Scientist: The target is a Suppressor of forked domain-containing protein from Mesangiospermae, possibly just one domain of it.

Target sequence: MPELLWKSYIDFEVAECEFEKARVLYGRLLDRTKHLKVWMSYAEFEAAAIDKESFDLSEEQKKQCIQRVRRVFEEALNYFRSSASDLKEETAMLLEKWLSLEASFGELGDVSLVHSKLPMRLKKRRQVSTVDDSFGIEEYIDYLFPEETQTSNLKILEAAYRWKKQKLSSEF

Starting binder: PSVEEEVRAMTELYFEVMRRAQEALPEAKRALAEAKAAGSSRRTIRRLRRRVRRAKRHMVEYTHMFQEYLRRALQ

Colleague: All structures and binding changes here are computed predictions, not lab measurements.

Scientist: Should the binder swaps Leu13Trp and Arg51His go into affinity maturation?

Colleague: No, they are predicted to undermine binding severely. In the starting design, Leu13 on the first helix nestles against target Leu5, Trp6 and Tyr9, while Arg51 on the second forms a salt bridge with target Glu16. The variant has no reliable docked arrangement. Tryptophan may be too bulky, but neither swap can be blamed individually.

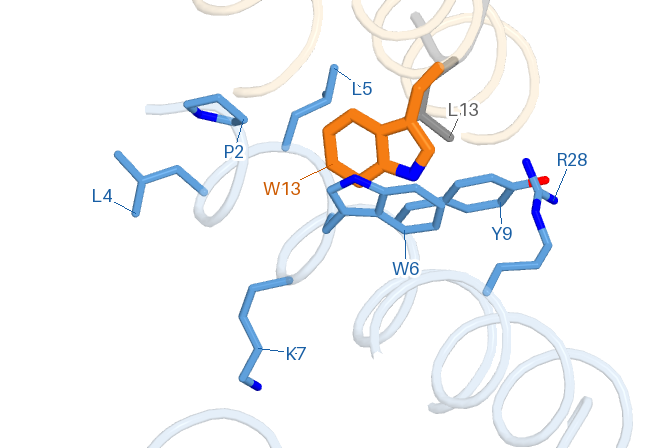
Leu13Trp is overlaid on the earlier pose near target Leu5, Trp6 and Tyr9, with the old side chain gray, the new one orange and target residues blue. Throughout, dashed lines are the polar contacts of just the one model drawn; a bond that most other predictions lack is treated as absent in the text.

Scientist: Is it fair to say that Leu13Asp outperforms the incumbent, our best design so far?

Colleague: No, it is predicted to bind far worse, again without a convincing placement on the target. Aspartate probably pays heavily for burying its charge in the hydrophobic patch that leucine covers.

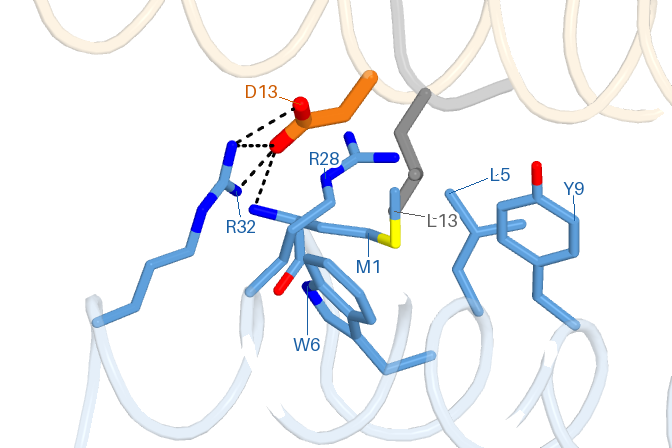
Leu13Asp is shown with target residues including Leu5, Trp6 and Tyr9.

Scientist: Is the Tyr69Trp design a stronger binder?

Colleague: Yes, it is predicted to be stronger and becomes the incumbent. On the second helix, tyrosine touches target Pro2, whereas tryptophan also reaches Met1, so its broader ring may cover more nonpolar surface. Elsewhere, binder Arg54 gains a salt bridge to target Glu16, and binder Ala21 loses touch with target Phe12.

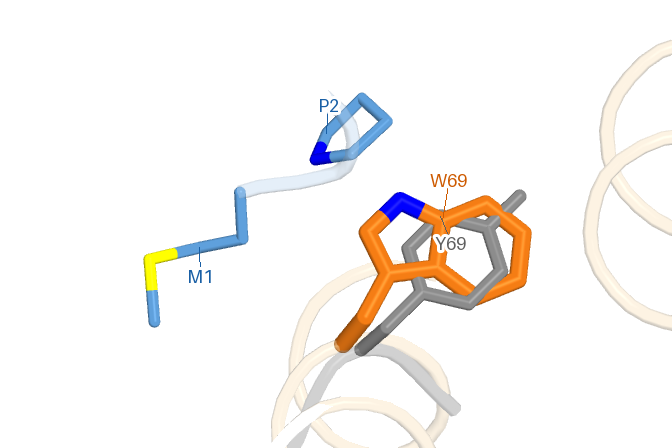
Tyr69Trp is shown beside target Met1 and Pro2.

Scientist: Should His58Phe and Arg72Val be taken forward?

Colleague: Yes, they are predicted to boost binding, and both join Trp69 in the new incumbent. Histidine at 58 touches target Phe12, while phenylalanine lies against both Tyr9 and Phe12. Arg72 only grazes target Met1, and valine makes no lasting contact. Better aromatic packing is a plausible explanation, though neither swap is tested alone.

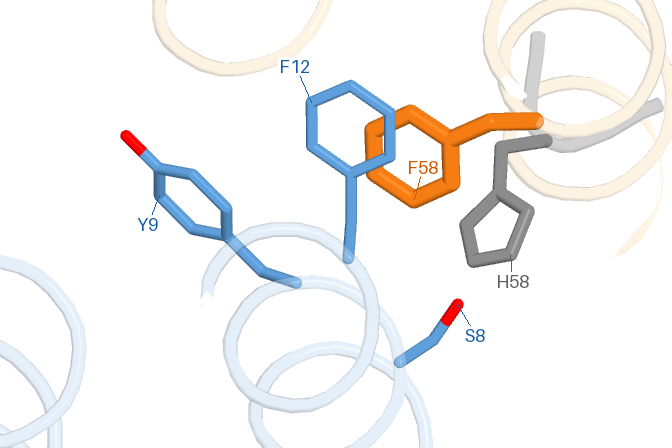
His58Phe is shown with target Ser8, Tyr9 and Phe12.

Scientist: Does Leu13Phe with Arg51Glu outperform the incumbent?

Colleague: No, it underperforms in the prediction. Phenylalanine adds target Leu5 to the Trp6 and Tyr9 contacts that leucine now makes, but binder Met10 and Tyr62 lose Leu5. Glutamate at 51 gives up the salt bridge to target Glu16 and could repel it. Crowding, charge or both may be responsible.

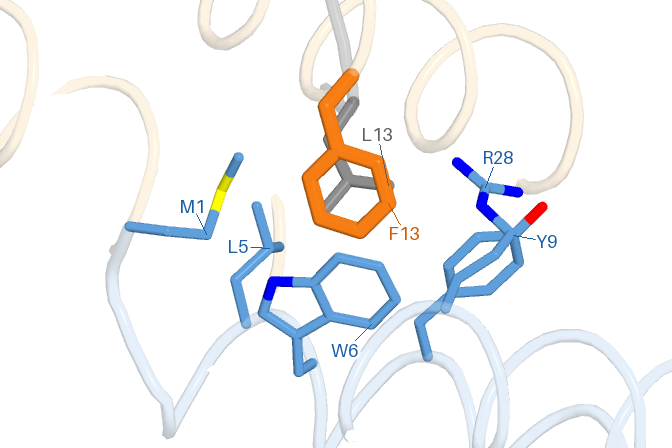
Leu13Phe is shown with target residues including Leu5, Trp6 and Tyr9.

Scientist: Is the Val17Phe design a stronger binder?

Colleague: No, it is predicted to be weaker. Valine, on the first helix, touches only target Tyr9, and the ring adds Ser8 and Phe12. However, binder Arg51 loses its salt bridge, Arg20 its packing against target Glu13, and Arg54 its contact with target Phe12. The extra bulk seems to unsettle neighbouring interactions.

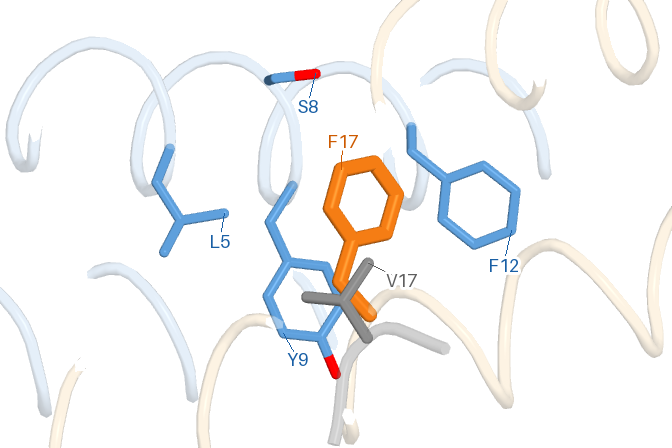
Val17Phe is shown among target Leu5, Ser8, Tyr9 and Phe12.

Scientist: Do Glu6Arg and Leu13Met belong in the maturation round?

Colleague: They are optional, since predicted binding is about unchanged, and the incumbent stays. Glu6 merely brushes target Pro2, and arginine finds no steady partner. Methionine keeps target Trp6 and Tyr9 and adds Leu5. Being flexible and hydrophobic, it probably fills leucine's role comfortably.

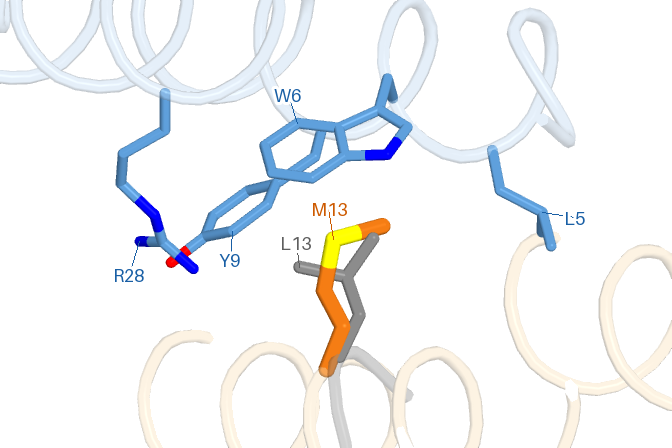
Leu13Met is shown with target Leu5, Trp6, Tyr9 and Arg28.

Scientist: Would you say Ala24Val outperforms the incumbent?

Colleague: No, the prediction puts them on par. Alanine, on the first helix, touches target Phe12, and valine also reaches target Glu16. Meanwhile, binder Arg20 and Arg54 come away from Phe12, so gains and losses may cancel.

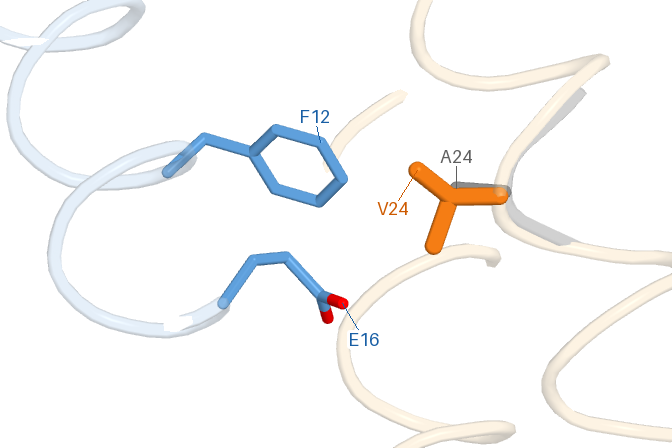
Ala24Val is shown beside target Phe12 and Glu16.

Scientist: Does Gln67Met make a stronger binder?

Colleague: No, predicted binding is equivalent. Neither side chain at this second-helix position consistently meets the target, so the added hydrophobicity apparently has nothing to engage.

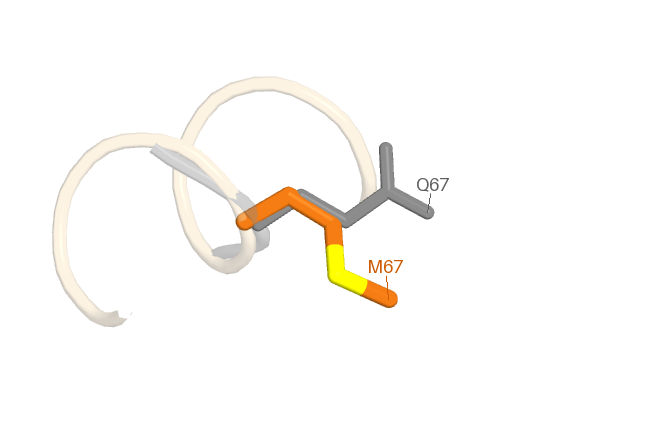
Gln67Met is shown with no target residue close enough to draw.

Scientist: Should Glu16Lys and Arg54Asp go forward?

Colleague: No, they are expected to undermine binding. The binder's Glu16 hydrogen-bonds to target Tyr9 and forms a salt bridge with target Arg28. Lysine loses both and sets a positive charge beside that arginine. Binder Arg54 rests against target Phe12 and Ala15, hydrogen-bonds to the Ala15 backbone and pairs with the target's Glu16. Aspartate keeps none of this. Both reversals look unfavorable, but their shares can't be separated.

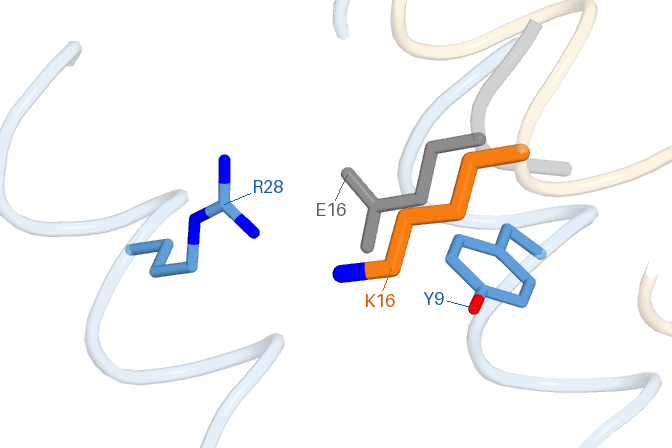
Binder Glu16Lys is shown with target Tyr9 and Arg28.

Scientist: Does Arg50Ala with Trp69Phe beat the incumbent?

Colleague: No, predicted performance is on par. Position 50 has no lasting target contact with either residue. Trp69 now covers target Met1, Pro2 and Leu5, and phenylalanine retains the last two, which may be enough.

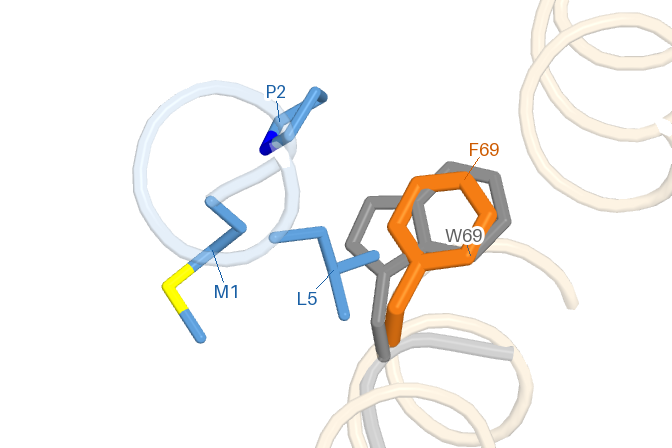
Trp69Phe is shown with target Met1, Pro2 and Leu5.

Scientist: Is the Arg51Val design a stronger binder?

Colleague: No, it is predicted to be equivalent. The salt bridge to target Glu16 gives way to a glancing contact. That bridge therefore seems dispensable, perhaps because binder Arg54 also pairs with this glutamate. Its loss alone is thus unlikely to explain the earlier setbacks.

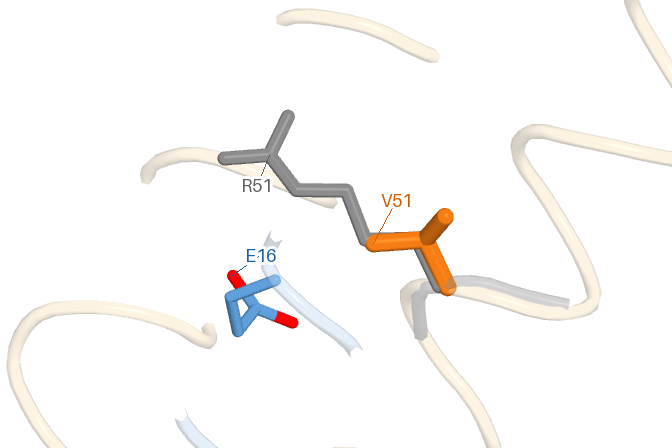
Arg51Val is shown near target Glu16.

Scientist: Should Trp69Phe go forward by itself?

Colleague: It is optional, with predicted binding essentially unaffected, so the incumbent keeps tryptophan. Again the smaller ring holds target Pro2 and Leu5 and releases Met1. Reaching Met1 evidently isn't essential in this background. Tryptophan's earlier advantage over tyrosine may owe something to losing the polar hydroxyl, though that is an inference.

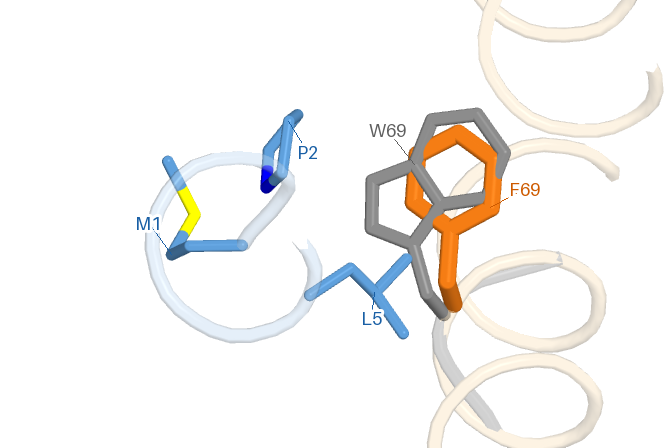
The lone Trp69Phe swap is shown with target Met1, Pro2 and Leu5.

Scientist: Is it fair to say that Tyr62Val with Phe66Leu outperforms the incumbent?

Colleague: No, they come out level in the prediction. On the second helix, Tyr62 lies against target Leu5 and Ser8 and hydrogen-bonds to the Leu5 backbone, while Phe66 also touches Leu5. Neither smaller replacement maintains contact. Binder Leu13, Tyr14 and Val17 pick up Leu5, which may compensate.

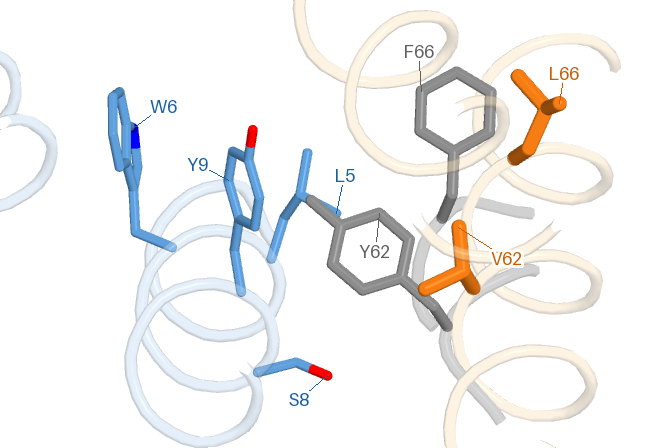
Tyr62Val and Phe66Leu are shown with target Leu5, Trp6, Ser8 and Tyr9.

Scientist: Is Tyr62Leu alone a stronger binder?

Colleague: No, it is predicted to be weaker. Leucine loses the hydrogen bond and the contact with target Ser8, and only skims Leu5, which binder Phe66 also releases. Yet the previous design has similar losses and similar first-helix gains without a penalty. The contacts don't explain the difference.

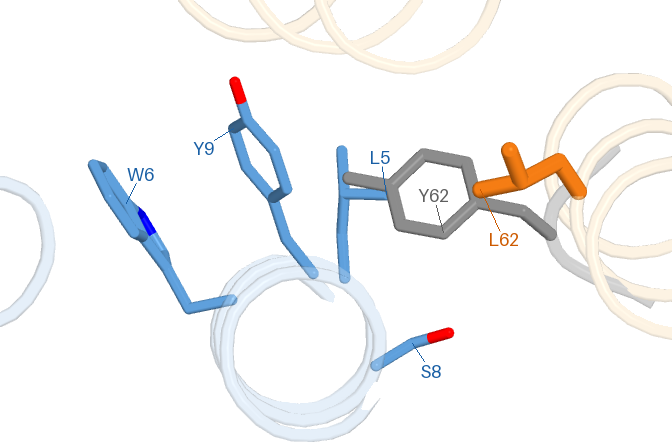
Tyr62Leu is shown with target Leu5, Trp6, Ser8 and Tyr9.

Scientist: Should Leu13His and Arg20Leu go into maturation?

Colleague: No, they are predicted to undermine binding, and the binder shifts on the target. Position 13 leaves target Tyr9, with histidine touching Pro2, Trp6 and Arg32 and hydrogen-bonding to Trp6. Arg20's contact with target Phe12 and salt bridge to Glu13 disappear, and leucine meets Trp6, Leu25 and Tyr9 instead. Binder Glu16 also loses target Tyr9. The new contacts apparently don't repay these losses, and either swap could drive the shift.

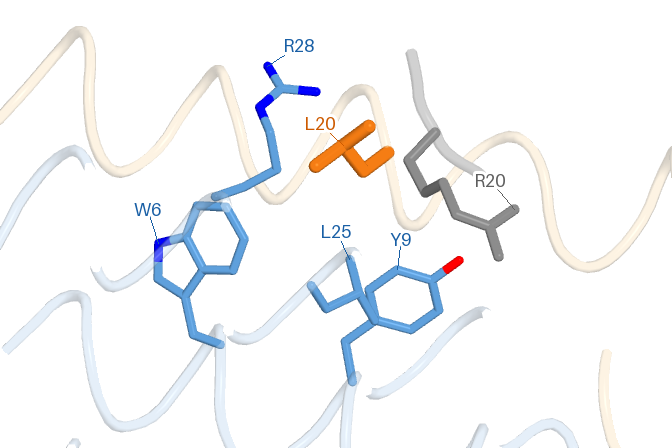
Arg20Leu is shown with target Trp6, Tyr9, Leu25 and Arg28, with the old binder overlaid on the new pose.

Scientist: Which design is best overall?

Colleague: The one carrying His58Phe, Tyr69Trp and Arg72Val. It is predicted to bind far better than the start, with a confidently modelled interface.

Final binder: PSVEEEVRAMTELYFEVMRRAQEALPEAKRALAEAKAAGSSRRTIRRLRRRVRRAKRFMVEYTHMFQEWLRVALQ

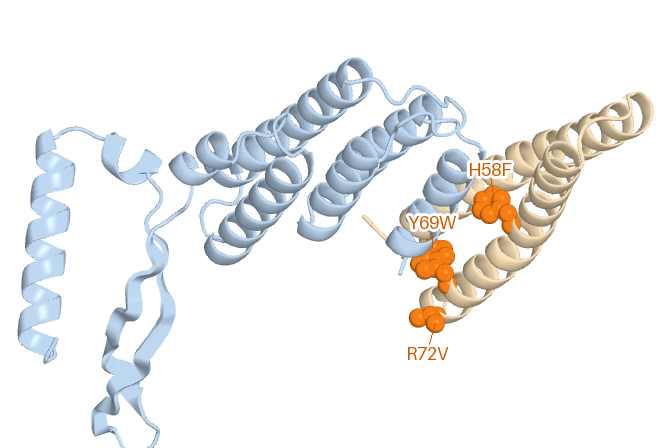
The final complex shows the target in pale blue, the binder in pale orange and the side chains changed from the start as orange spheres.

Scientist: So what does this target want from a binder?

Colleague: The predictions favor hydrophobic cover for target Pro2, Leu5, Trp6, Tyr9 and Phe12. On the binder's first helix, that means Met10, leucine or methionine at 13, and a compact valine at 17. On the second, it means Met65, tryptophan or phenylalanine at 69, and probably phenylalanine at 58. Tyr62 is a sensible default, although valine is tolerated there alongside Leu66.

Around that core, they favor complementary charges: binder Glu16 facing target Arg28, binder Arg20 facing target Glu13, and binder Arg54 facing target Glu16. That evidence comes from paired swaps, so each one's importance is uncertain. Binder positions 6, 24, 50 and 67 tolerate the swaps tried, and 51 accepts valine.

The predictions argue against aspartate at 13, phenylalanine at 17, leucine alone at 62, and reversing the charges at 16 and 54 together. Rings at 13 are also suspect, though they only appear alongside other swaps. Above all, a side chain that touches more of the target can still lower predicted binding, seemingly by disturbing its neighbours' contacts.